# Mutating a minibinder against an Actinoplanes anti-sigma factor antagonist

The target, an anti-sigma factor antagonist from Actinoplanes: MLPAHGSSGDWSEDFAVTVPFAVTKDVGNDGVARLRVTGGVDNNVSETLTALLINAIEHDDVQELVVDLTDAQFLSAAGLRCLLDARSTALRRGRGFRLQNPTVIVTQVLQVTGFAELLDPANPTT

The starting binder, 81 residues long: PSFYDFIKILEKALAKLIKKKNLTTEALKDAVYKLKEEDKGYPPDLRLVSAEYKKKNGKELFTLNFVSDDGRKRYIIILIQ

Modelled complex:
């Protein structure tokens, strides 16, 4: 929940609460690229997230992409589409794809919006 | 300090820039460099690679791109005003 503006004192009347977005990428020696998403994924950040996911998939040393959603507060439709496109791209490149630690709210969104296939690990050999 | 702690420290530095109405890529870079120089919760193995300020969808976006010294970790932080 994001309040539109504060109701407190003299100089905060137009103050907006922002939800920061962050992604860390860690490419291990085990062939797994781990991207942890923090905050919210909306239209403002979806292009950046797409670029990061595709870059990880295209790295020659990477066999599997894991997207860790432990700290993800929400995913917009653009964010969900971005993940689905990354999953499809990974499989085409012979790489695995899976999500880790979606919250109950994120899981429910995936189920309701028709993107439930993101909840299943994807492997190129199947 | 945790990655969450680092994000909060960056948010505080940005809030000061917003209040001073000095919203430029250079001011953002200077604020981040100052945090590293003063060793105030800045992870010691991260280098700022790029910073960008832009307007998108009526909002101010500040993108910070860090890389670890060994090149294996990348941290992209987008602060939205």
């Amino acid at each position: 929940m994001l309040p539109a503006h504060g109701s407190s004192g003299d100089w905060s009347e137009d103050f907006a609460v922002t939800v920061p977005f962050a992604v860390t990428k860690d490419v291990g020696n085990d062939g797994v690229a781990r991207l942890r998403v923090t905050g919210g994924v909306d239209n403002n950040v979806s292009e950046t997230l797409t670029a990061l996911l595709i870059n990880a998939i295209e790295h020659d040393d990477v066999q599997e992409l894991v997207v860790d959603l432990t700290d993800a507060q929400f995913l917009s439709a653009a964010g969900l589409r971005c993940l689905l496109d990354a999953r499809s791209t990974a499989l085409r490149r012979g790489r695995g794809f899976r999500l880790q630690n979606p919250t109950v709210i994120v899981t429910q969104v995936l189920q309701v919006t028709g993107f439930a296939e993101l909840l299943d690990p994807a492997n190129p050999t199947t | 300090p945790s990655f969450y702690d680092f994000i909060k420290i960056l948010e505080k530095a940005l809030a000061k820039l917003i209040k001073k109405k000095n919203l430029t890529t250079e001011a953002l870079k200077d604020a981040v460099y100052k945090l590293k120089e003063e060793d105030k919760g800045y992870p010691p193995d991260l280098r700022l690679v790029s910073a960008e300020y832009k307007k998108k969808n009526g909002k101010e976006l500040f993108t910070l791109n860090f890389v670890s010294d060994d090149g294996r970790k990348r941290y992209i932080i987008i602060l939205i005003q």

The site centres on the target strand running from Phe21 to Gly28, which pairs with the binder's third strand. Around it lie a loop leading up to Pro20, another carrying Asn43 to Val45, and a helix bearing Thr48 and Leu52. All structures and binding changes here are computed, not measured in the lab.

Each variant is made from, and compared with, the best design so far, called the template. Mutations are always in the binder.

## Leu61 to Arg, Arg72 to Pro

Problem: What happens when these mutations enter the second strand and the loop before the third?

Solution: The variant ranks lower, with no reliable pose. In the template, Leu61 rests against the target's Asn44, while Arg72 hydrogen-bonds to its Val27 backbone and Asn29. Proline lacks a backbone NH and could disrupt that pairing, although either mutation may be responsible.

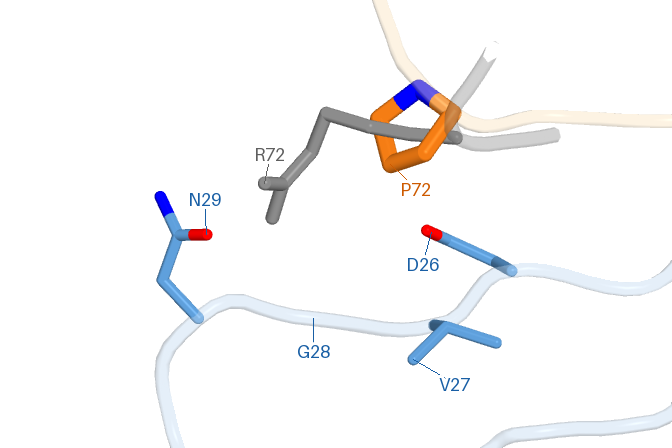
Arg72 to Pro near target Val27, Gly28 and Asn29, with the old side chain gray, the new one orange and target residues blue. These views use one predicted model apiece and draw its polar contacts as dashes; a bond that most other predictions lack is treated as absent in the text.

## Arg72 to Thr, Ile77 to Leu

Problem: How do threonine in that loop and leucine in the third strand fare?

Solution: They are predicted to weaken binding, and the model cannot place the binder with confidence. Threonine retains the backbone NH but lacks arginine's reach. Leucine may also fit differently against target Ala22, which Ile77 touches. The template stays.

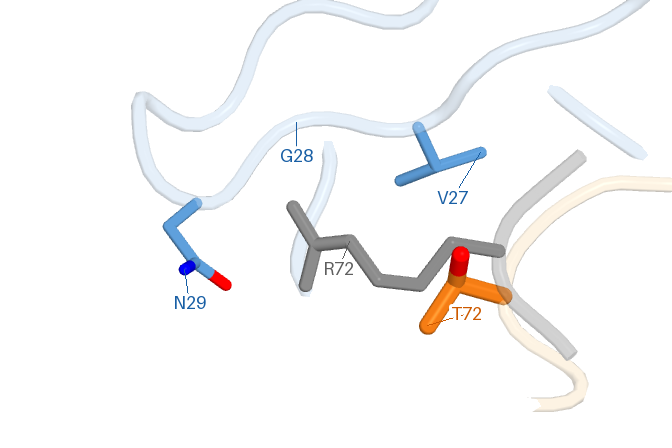
Arg72 to Thr, overlaid on the template's pose, near target Val27, Gly28 and Asn29.

## Ile78 to Pro

Problem: What does proline do within the third strand?

Solution: It is predicted to be harmful, leaving the pose uncertain. Ile78 pairs its backbone with target Phe21 and nestles among Phe21, Val45 and Thr48. Proline probably compromises both the strand pairing and the hydrophobic packing.

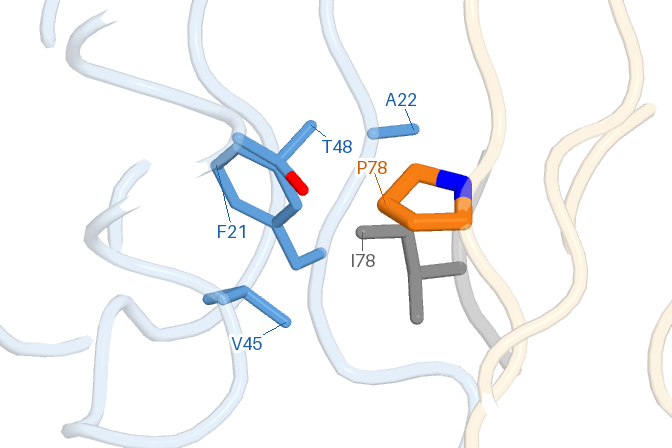
Ile78 to Pro beside target Phe21, Val45 and Thr48.

## Ile78 to Trp, Leu79 to Lys

Problem: What follows from placing an aromatic ring and a charge side by side?

Solution: The modelled interface deteriorates, and no dependable pose emerges. Tryptophan may be too bulky for the space Ile78 fills. Leu79 only grazes target Pro20, but lysine's contribution cannot be separated out.

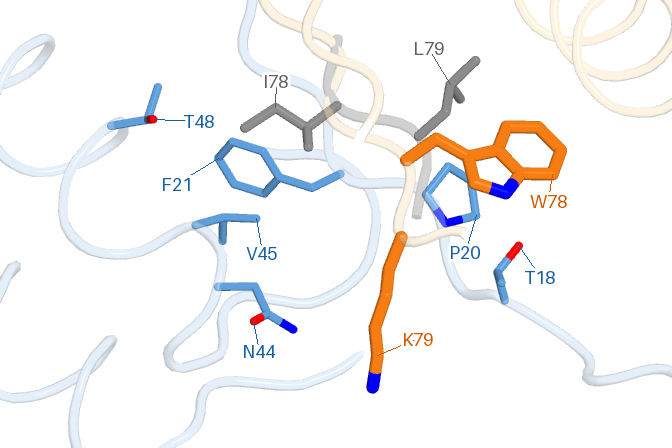
Ile78 to Trp and Leu79 to Lys, overlaid on the template's pose, near target Pro20, Phe21, Val45 and Thr48.

## Phe3 to Leu, Ile78 to Leu

Problem: How do leucines in the first helix and third strand compare with the originals?

Solution: This variant ranks lower, again without a trustworthy pose. It gives up the ring that lies against target Ala22 and Thr24, along with isoleucine's strand-favoring branch near the backbone. Either loss could matter, even though both positions remain hydrophobic.

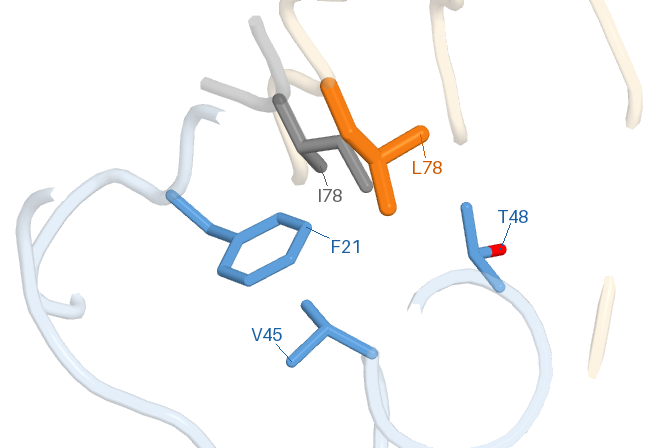
Ile78 to Leu beside target Phe21, Val45 and Thr48.

## Tyr4 to Arg, Ala15 to Gln, Asn57 to His

Problem: What comes of two mutations in the first helix and one in a loop?

Solution: The variant ranks higher and becomes the template. His57 keeps the hydrogen bond to target Asn44 and adds packing against Asn43. Arg4 merely brushes target Thr38, Asp71 and Gln73, whereas tyrosine packed on the first two and hydrogen-bonded to Asp71. Position 15 makes no lasting contact. Histidine's packing or arginine's charge near Asp71 might help, but neither is isolated.

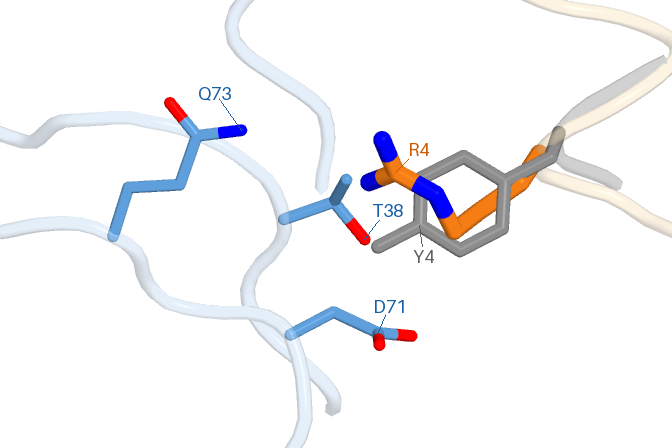
Tyr4 to Arg near target Thr38, Asp71 and Gln73.

## Lys56 to His, Arg72 to Gln

Problem: What is the effect of replacing two positively charged residues?

Solution: The pair is predicted to weaken binding sharply, and the pose becomes unreliable. Lys56 forms a salt bridge with target Glu47 and contacts Asn43 and Asn44, while Arg72 hydrogen-bonds to Asn29. The shorter, largely neutral replacements probably cannot reproduce these interactions.

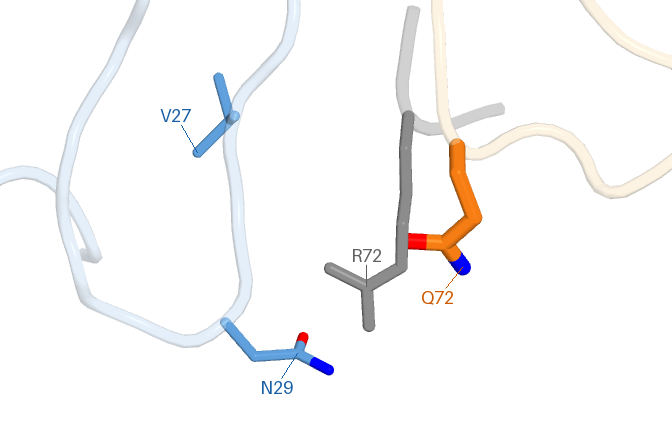
Arg72 to Gln near target Val27 and Asn29.

## Arg74 to Gln, Ile80 to Leu

Problem: How does the design respond to mutations at both ends of the third strand?

Solution: The modelled interface improves greatly, and both are carried forward. Gln74 keeps the backbone pairing with target Lys25 and adds packing and a further hydrogen bond there. Arginine sits near that lysine in the starting design, so relief of charge repulsion is plausible. Leu80 packs against target Pro20, where isoleucine only skimmed Thr18, Val19 and Val45. The joint gain comes despite binder Ile7 and Glu11 leaving Pro20, and Lys56 losing its packing on Asn44.

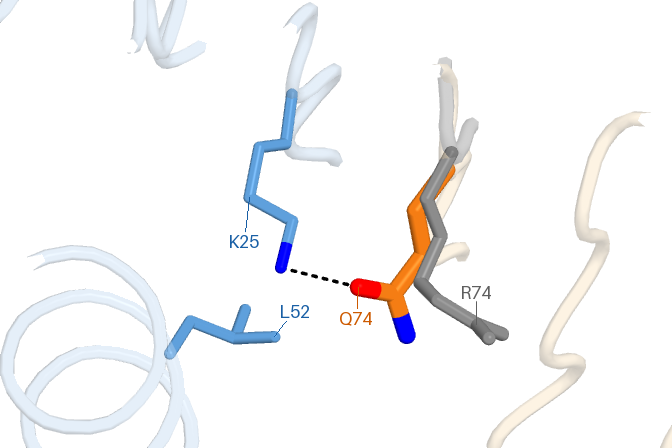
Arg74 to Gln near target Lys25 and Leu52.

## Arg72 to Phe, Ile76 to Arg

Problem: What if the loop gains a ring and the third strand a positive charge?

Solution: The variant ranks far lower and has no credible pose. Phenylalanine cannot make arginine's side-chain hydrogen bonds. Ile76 pairs with target Val23 and leans on Leu52, a hydrophobic setting that probably suits a charge poorly.

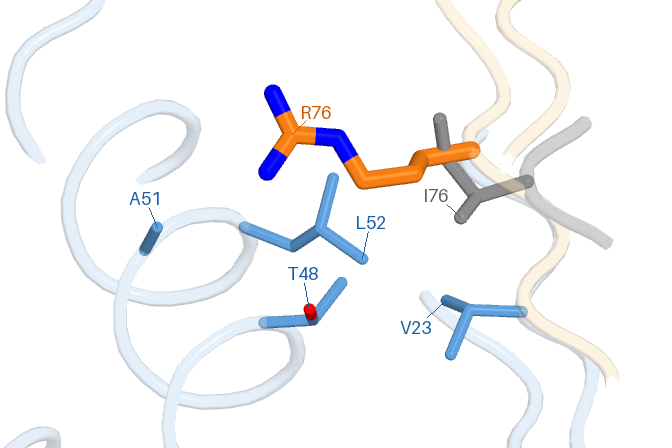
Ile76 to Arg, overlaid on the template's pose, near target Val23, Thr48 and Leu52.

## Ile18 to Val, Gln74 to Gly

Problem: What does shortening side chains in the first helix and third strand do?

Solution: It is predicted to be very harmful, and the binder adopts a different pose. Gly74 scarcely reaches target Lys25, losing glutamine's packing and hydrogen bonds, including the backbone pairing. Val18 loses only a faint contact with target Val17, making the flexible glycine the likelier cause.

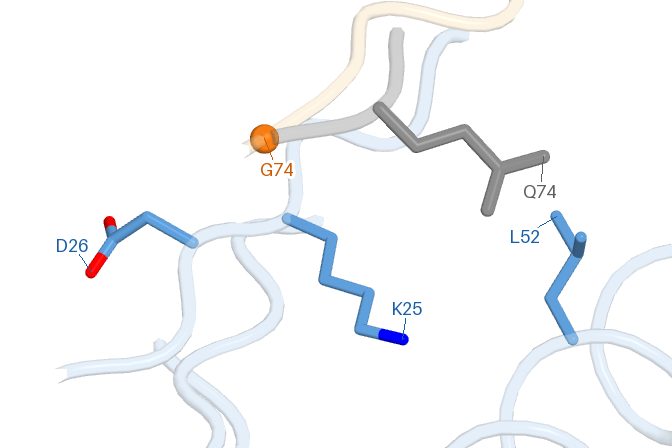
Gln74 to Gly near target Lys25, Asp26 and Leu52.

## Glu11 to Ile, Lys59 to Gln

Problem: How does removing a charge from both the first helix and second strand turn out?

Solution: It is predicted to strengthen binding, giving a new template. Glu11 touched target Val17, Thr18 and Val19, hydrogen-bonding to the Val19 backbone, whereas Ile11 simply packs on Val19. Gln59 turns a glancing contact with target Asn44 into a hydrogen bond. Binder Arg4 and Lys8 also meet target Trp11, and Ile18 meets Thr18. Both new side chains seem well matched to their partners, so the credit stays shared.

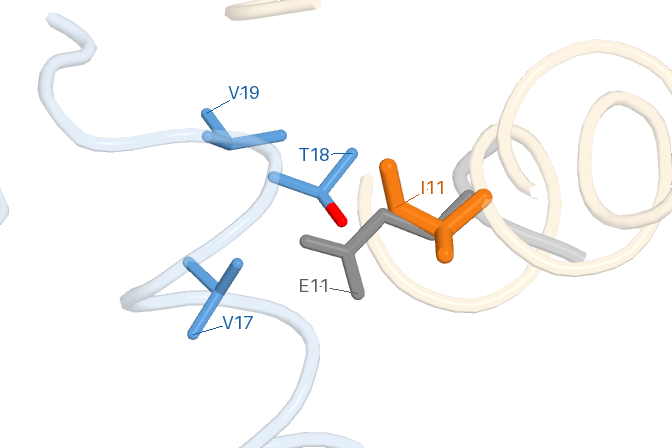
Glu11 to Ile beside target Val17, Thr18 and Val19.

## Leu14 to Ala, Asp70 to Asn, Ile77 to Tyr

Problem: What results from mutating the first helix, a loop and the third strand together?

Solution: The modelled interface deteriorates badly, and the pose shifts. Positions 14 and 70 have no lasting target contact before or after. Ile77 packed on target Val19, but Tyr77 pairs with Val23 and touches Leu52. Those are Ile76's partners in the template, suggesting that the strand has slipped. Binder Phe3 also leaves target Ala22, and Arg4 approaches the like-charged Arg36.

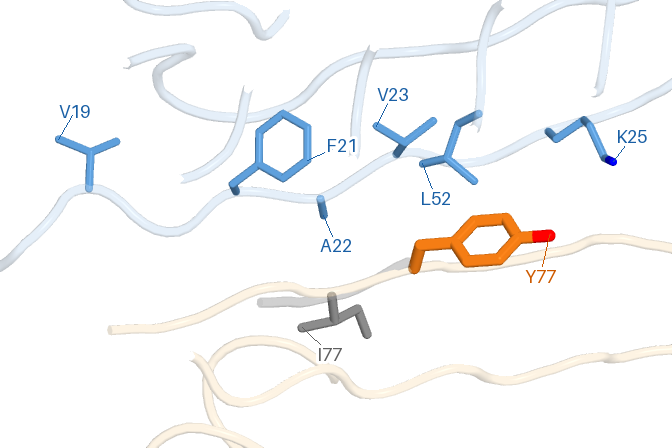
Ile77 to Tyr with target Val19, Val23 and Leu52.

## Lys54 to Arg, Leu61 to Ala, Ile76 to Glu

Problem: How does one mutation in each strand affect the design?

Solution: The variant ranks far lower, with its pose unresolved. Lys54 hardly touches target Glu47, but alanine trims the side chain resting on Asn44, and glutamate replaces the one against Val23 and Leu52. Both charges tried at position 76 accompany large setbacks, consistent with a hydrophobic preference, though neither comes alone.

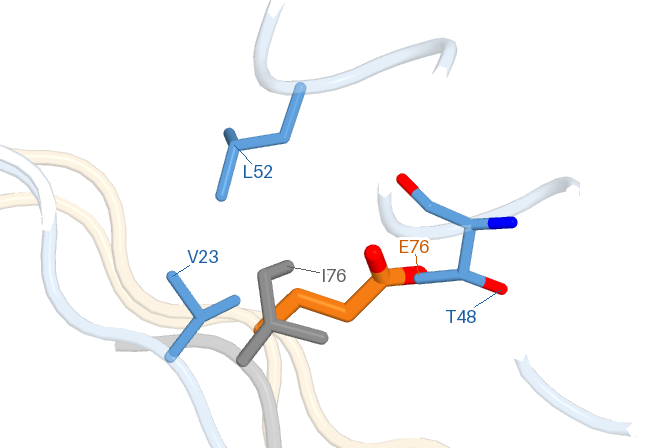
Ile76 to Glu, overlaid on the template's pose, near target Val23, Thr48 and Leu52.

## Ala27 to Ser, Ile77 to Tyr

Problem: What does this tyrosine do alongside a serine in the second helix?

Solution: The combination is predicted to weaken binding. Position 27 stays off the interface, while the pose shifts and Tyr77 meets target Val23, Lys25 and Leu52. Binder Arg72 gains a salt bridge with target Asp26, but this apparently does not offset Phe3 leaving Ala22 and Ile11 leaving Val19.

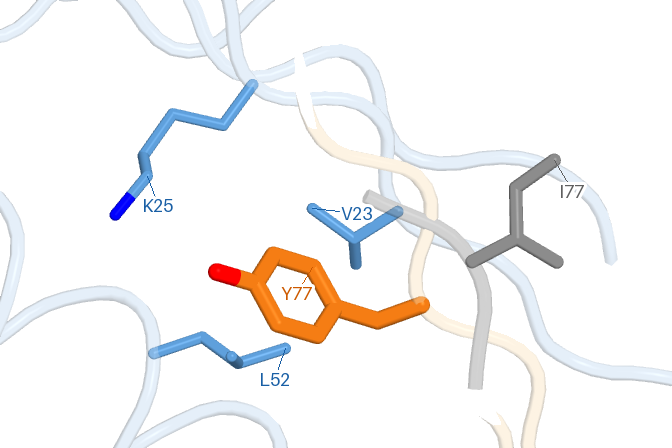
Ile77 to Tyr near target Val23, Lys25 and Leu52, with the template overlaid on the variant's pose.

## Val49 to Ile, Ile77 to Tyr

Problem: And if its partner mutation lies in the first strand?

Solution: The variant ranks far lower. Position 49 makes no steady contact, and Tyr77 again moves to target Val23 and Leu52. The same Phe3 and Ile11 contacts disappear, as does a salt bridge between binder Arg4 and target Asp71.

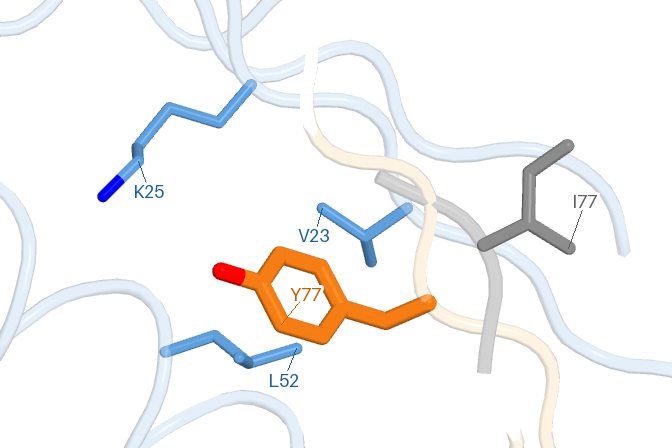
Ile77 to Tyr beside target Val23, Lys25 and Leu52, with the template superposed on the variant's pose.

## Ile7 to Leu, Ile77 to Tyr

Problem: What changes when leucine in the first helix accompanies the tyrosine?

Solution: The pair is predicted to be harmless but offers no gain, so the template stays. The pose shifts as before. Leu7 keeps isoleucine's contact with target Trp11 and adds Ala22, perhaps covering for the departing Phe3. Tyr77 thus consistently accompanies a shifted pose, whose cost seems to depend on the other mutations.

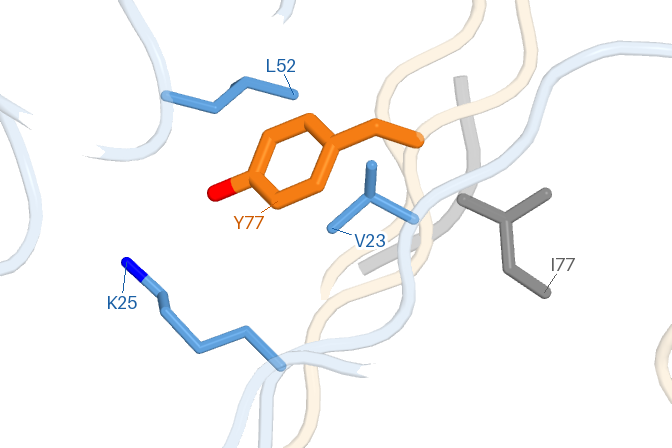
Ile77 to Tyr with target Val23, Lys25 and Leu52, the template laid onto the variant's pose.

## Leu14 to Ala

Problem: What does this first-helix mutation do by itself?

Solution: It is predicted to be helpful and joins the template. Leucine had no steady target contact, yet alanine packs against target Val17. Binder Ile18 moves from Thr18 to Val17 and Ile7 gains Val19, while Arg4 and Lys8 leave Trp11. The smaller side chain probably lets the helix and target loop settle together. The earlier setback involving Ala14 therefore likely reflects its companion mutations.

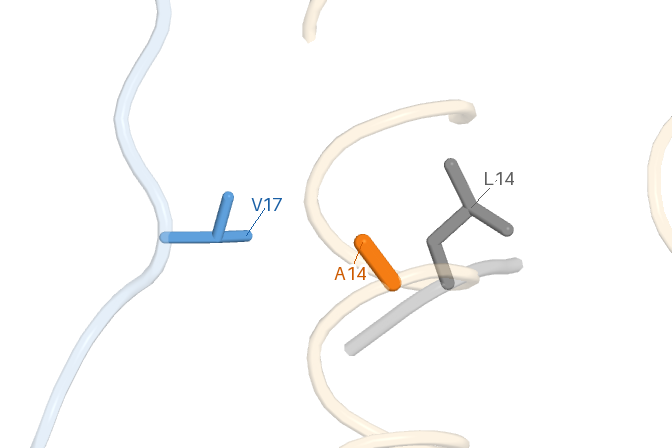
Leu14 to Ala beside target Val17.

## Leu48 to Phe

Problem: What is the effect of a larger hydrophobic residue in the first strand?

Solution: The modelled interface deteriorates, and the template stays. Neither side chain makes steady target contact, so any effect is presumably indirect. Binder Ile76 loses its packing on target Thr48 and Arg4 nears target Arg36, but the contacts do not explain why.

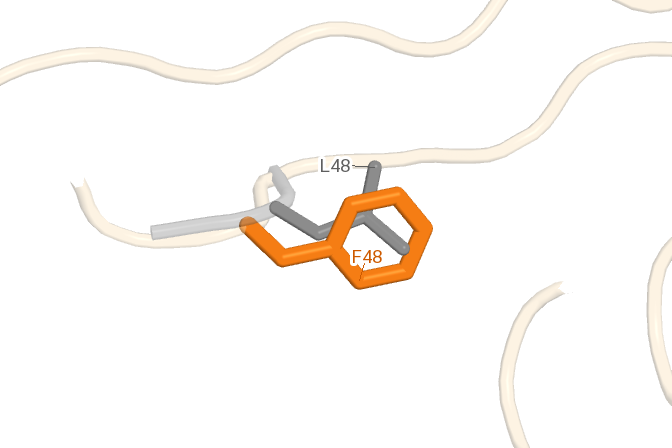
Leu48 to Phe, with no target residue close enough to be drawn.

## What this target wants from a binder

The best design overall: PSFRDFIKILIKAAQKLIKKKNLTTEALKDAVYKLKEEDKGYPPDLRLVSAEYKKKHGQELFTLNFVSDDGRKQYIIILLQ

It carries Arg4, Ile11, Ala14, Gln15, His57, Gln59, Gln74 and Leu80. It ranks far higher than the starting binder, with a confidently predicted interface.

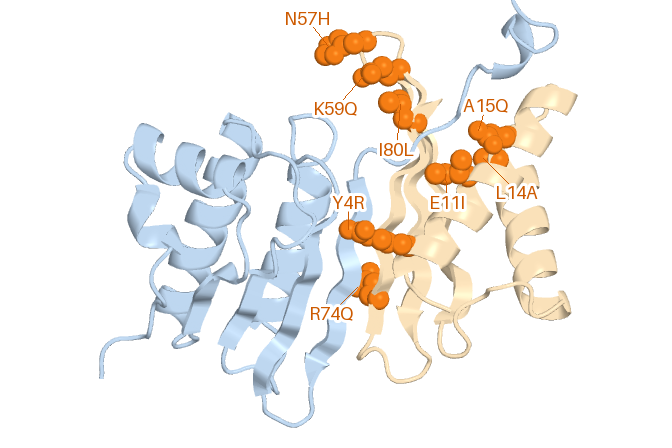
The final complex, with the target pale blue, the binder pale orange and side chains that differ from the start as orange spheres.

The predictions favor an unbroken edge of backbone hydrogen bonds, pairing binder positions 72, 74, 76, 78 and 80 with target Val27, Lys25, Val23, Phe21 and Thr18. Along it, they favor isoleucine at 76 against Thr48 and Leu52, isoleucine at 78 against Phe21 and Val45, and leucine at 80 against Pro20. The polar end suits neutral Gln74 beside Lys25 and the long Arg72, which reaches the Val27 and Gly28 backbone and forms a salt bridge with Asp61.

The favored helix face is mostly hydrophobic. Binder Phe3 covers target Ala22 and Thr24, Ile7 and Ile11 join the strand's Ile77 around Val19, and a small Ala14 sits with Ile18 against Val17. At the margins, binder Arg4 pairs with target Asp71, while Lys56, Gln59 and Leu61 surround Asn44.

The predictions disfavor proline or glycine along the paired edge, charge at 76, replacing Arg72 or Ile78, and phenylalanine at 48. Tyrosine at 77 is at best neutral. Most of these preferences come from combined mutations, so they are less certain than the single-mutation results at positions 14, 48 and 78.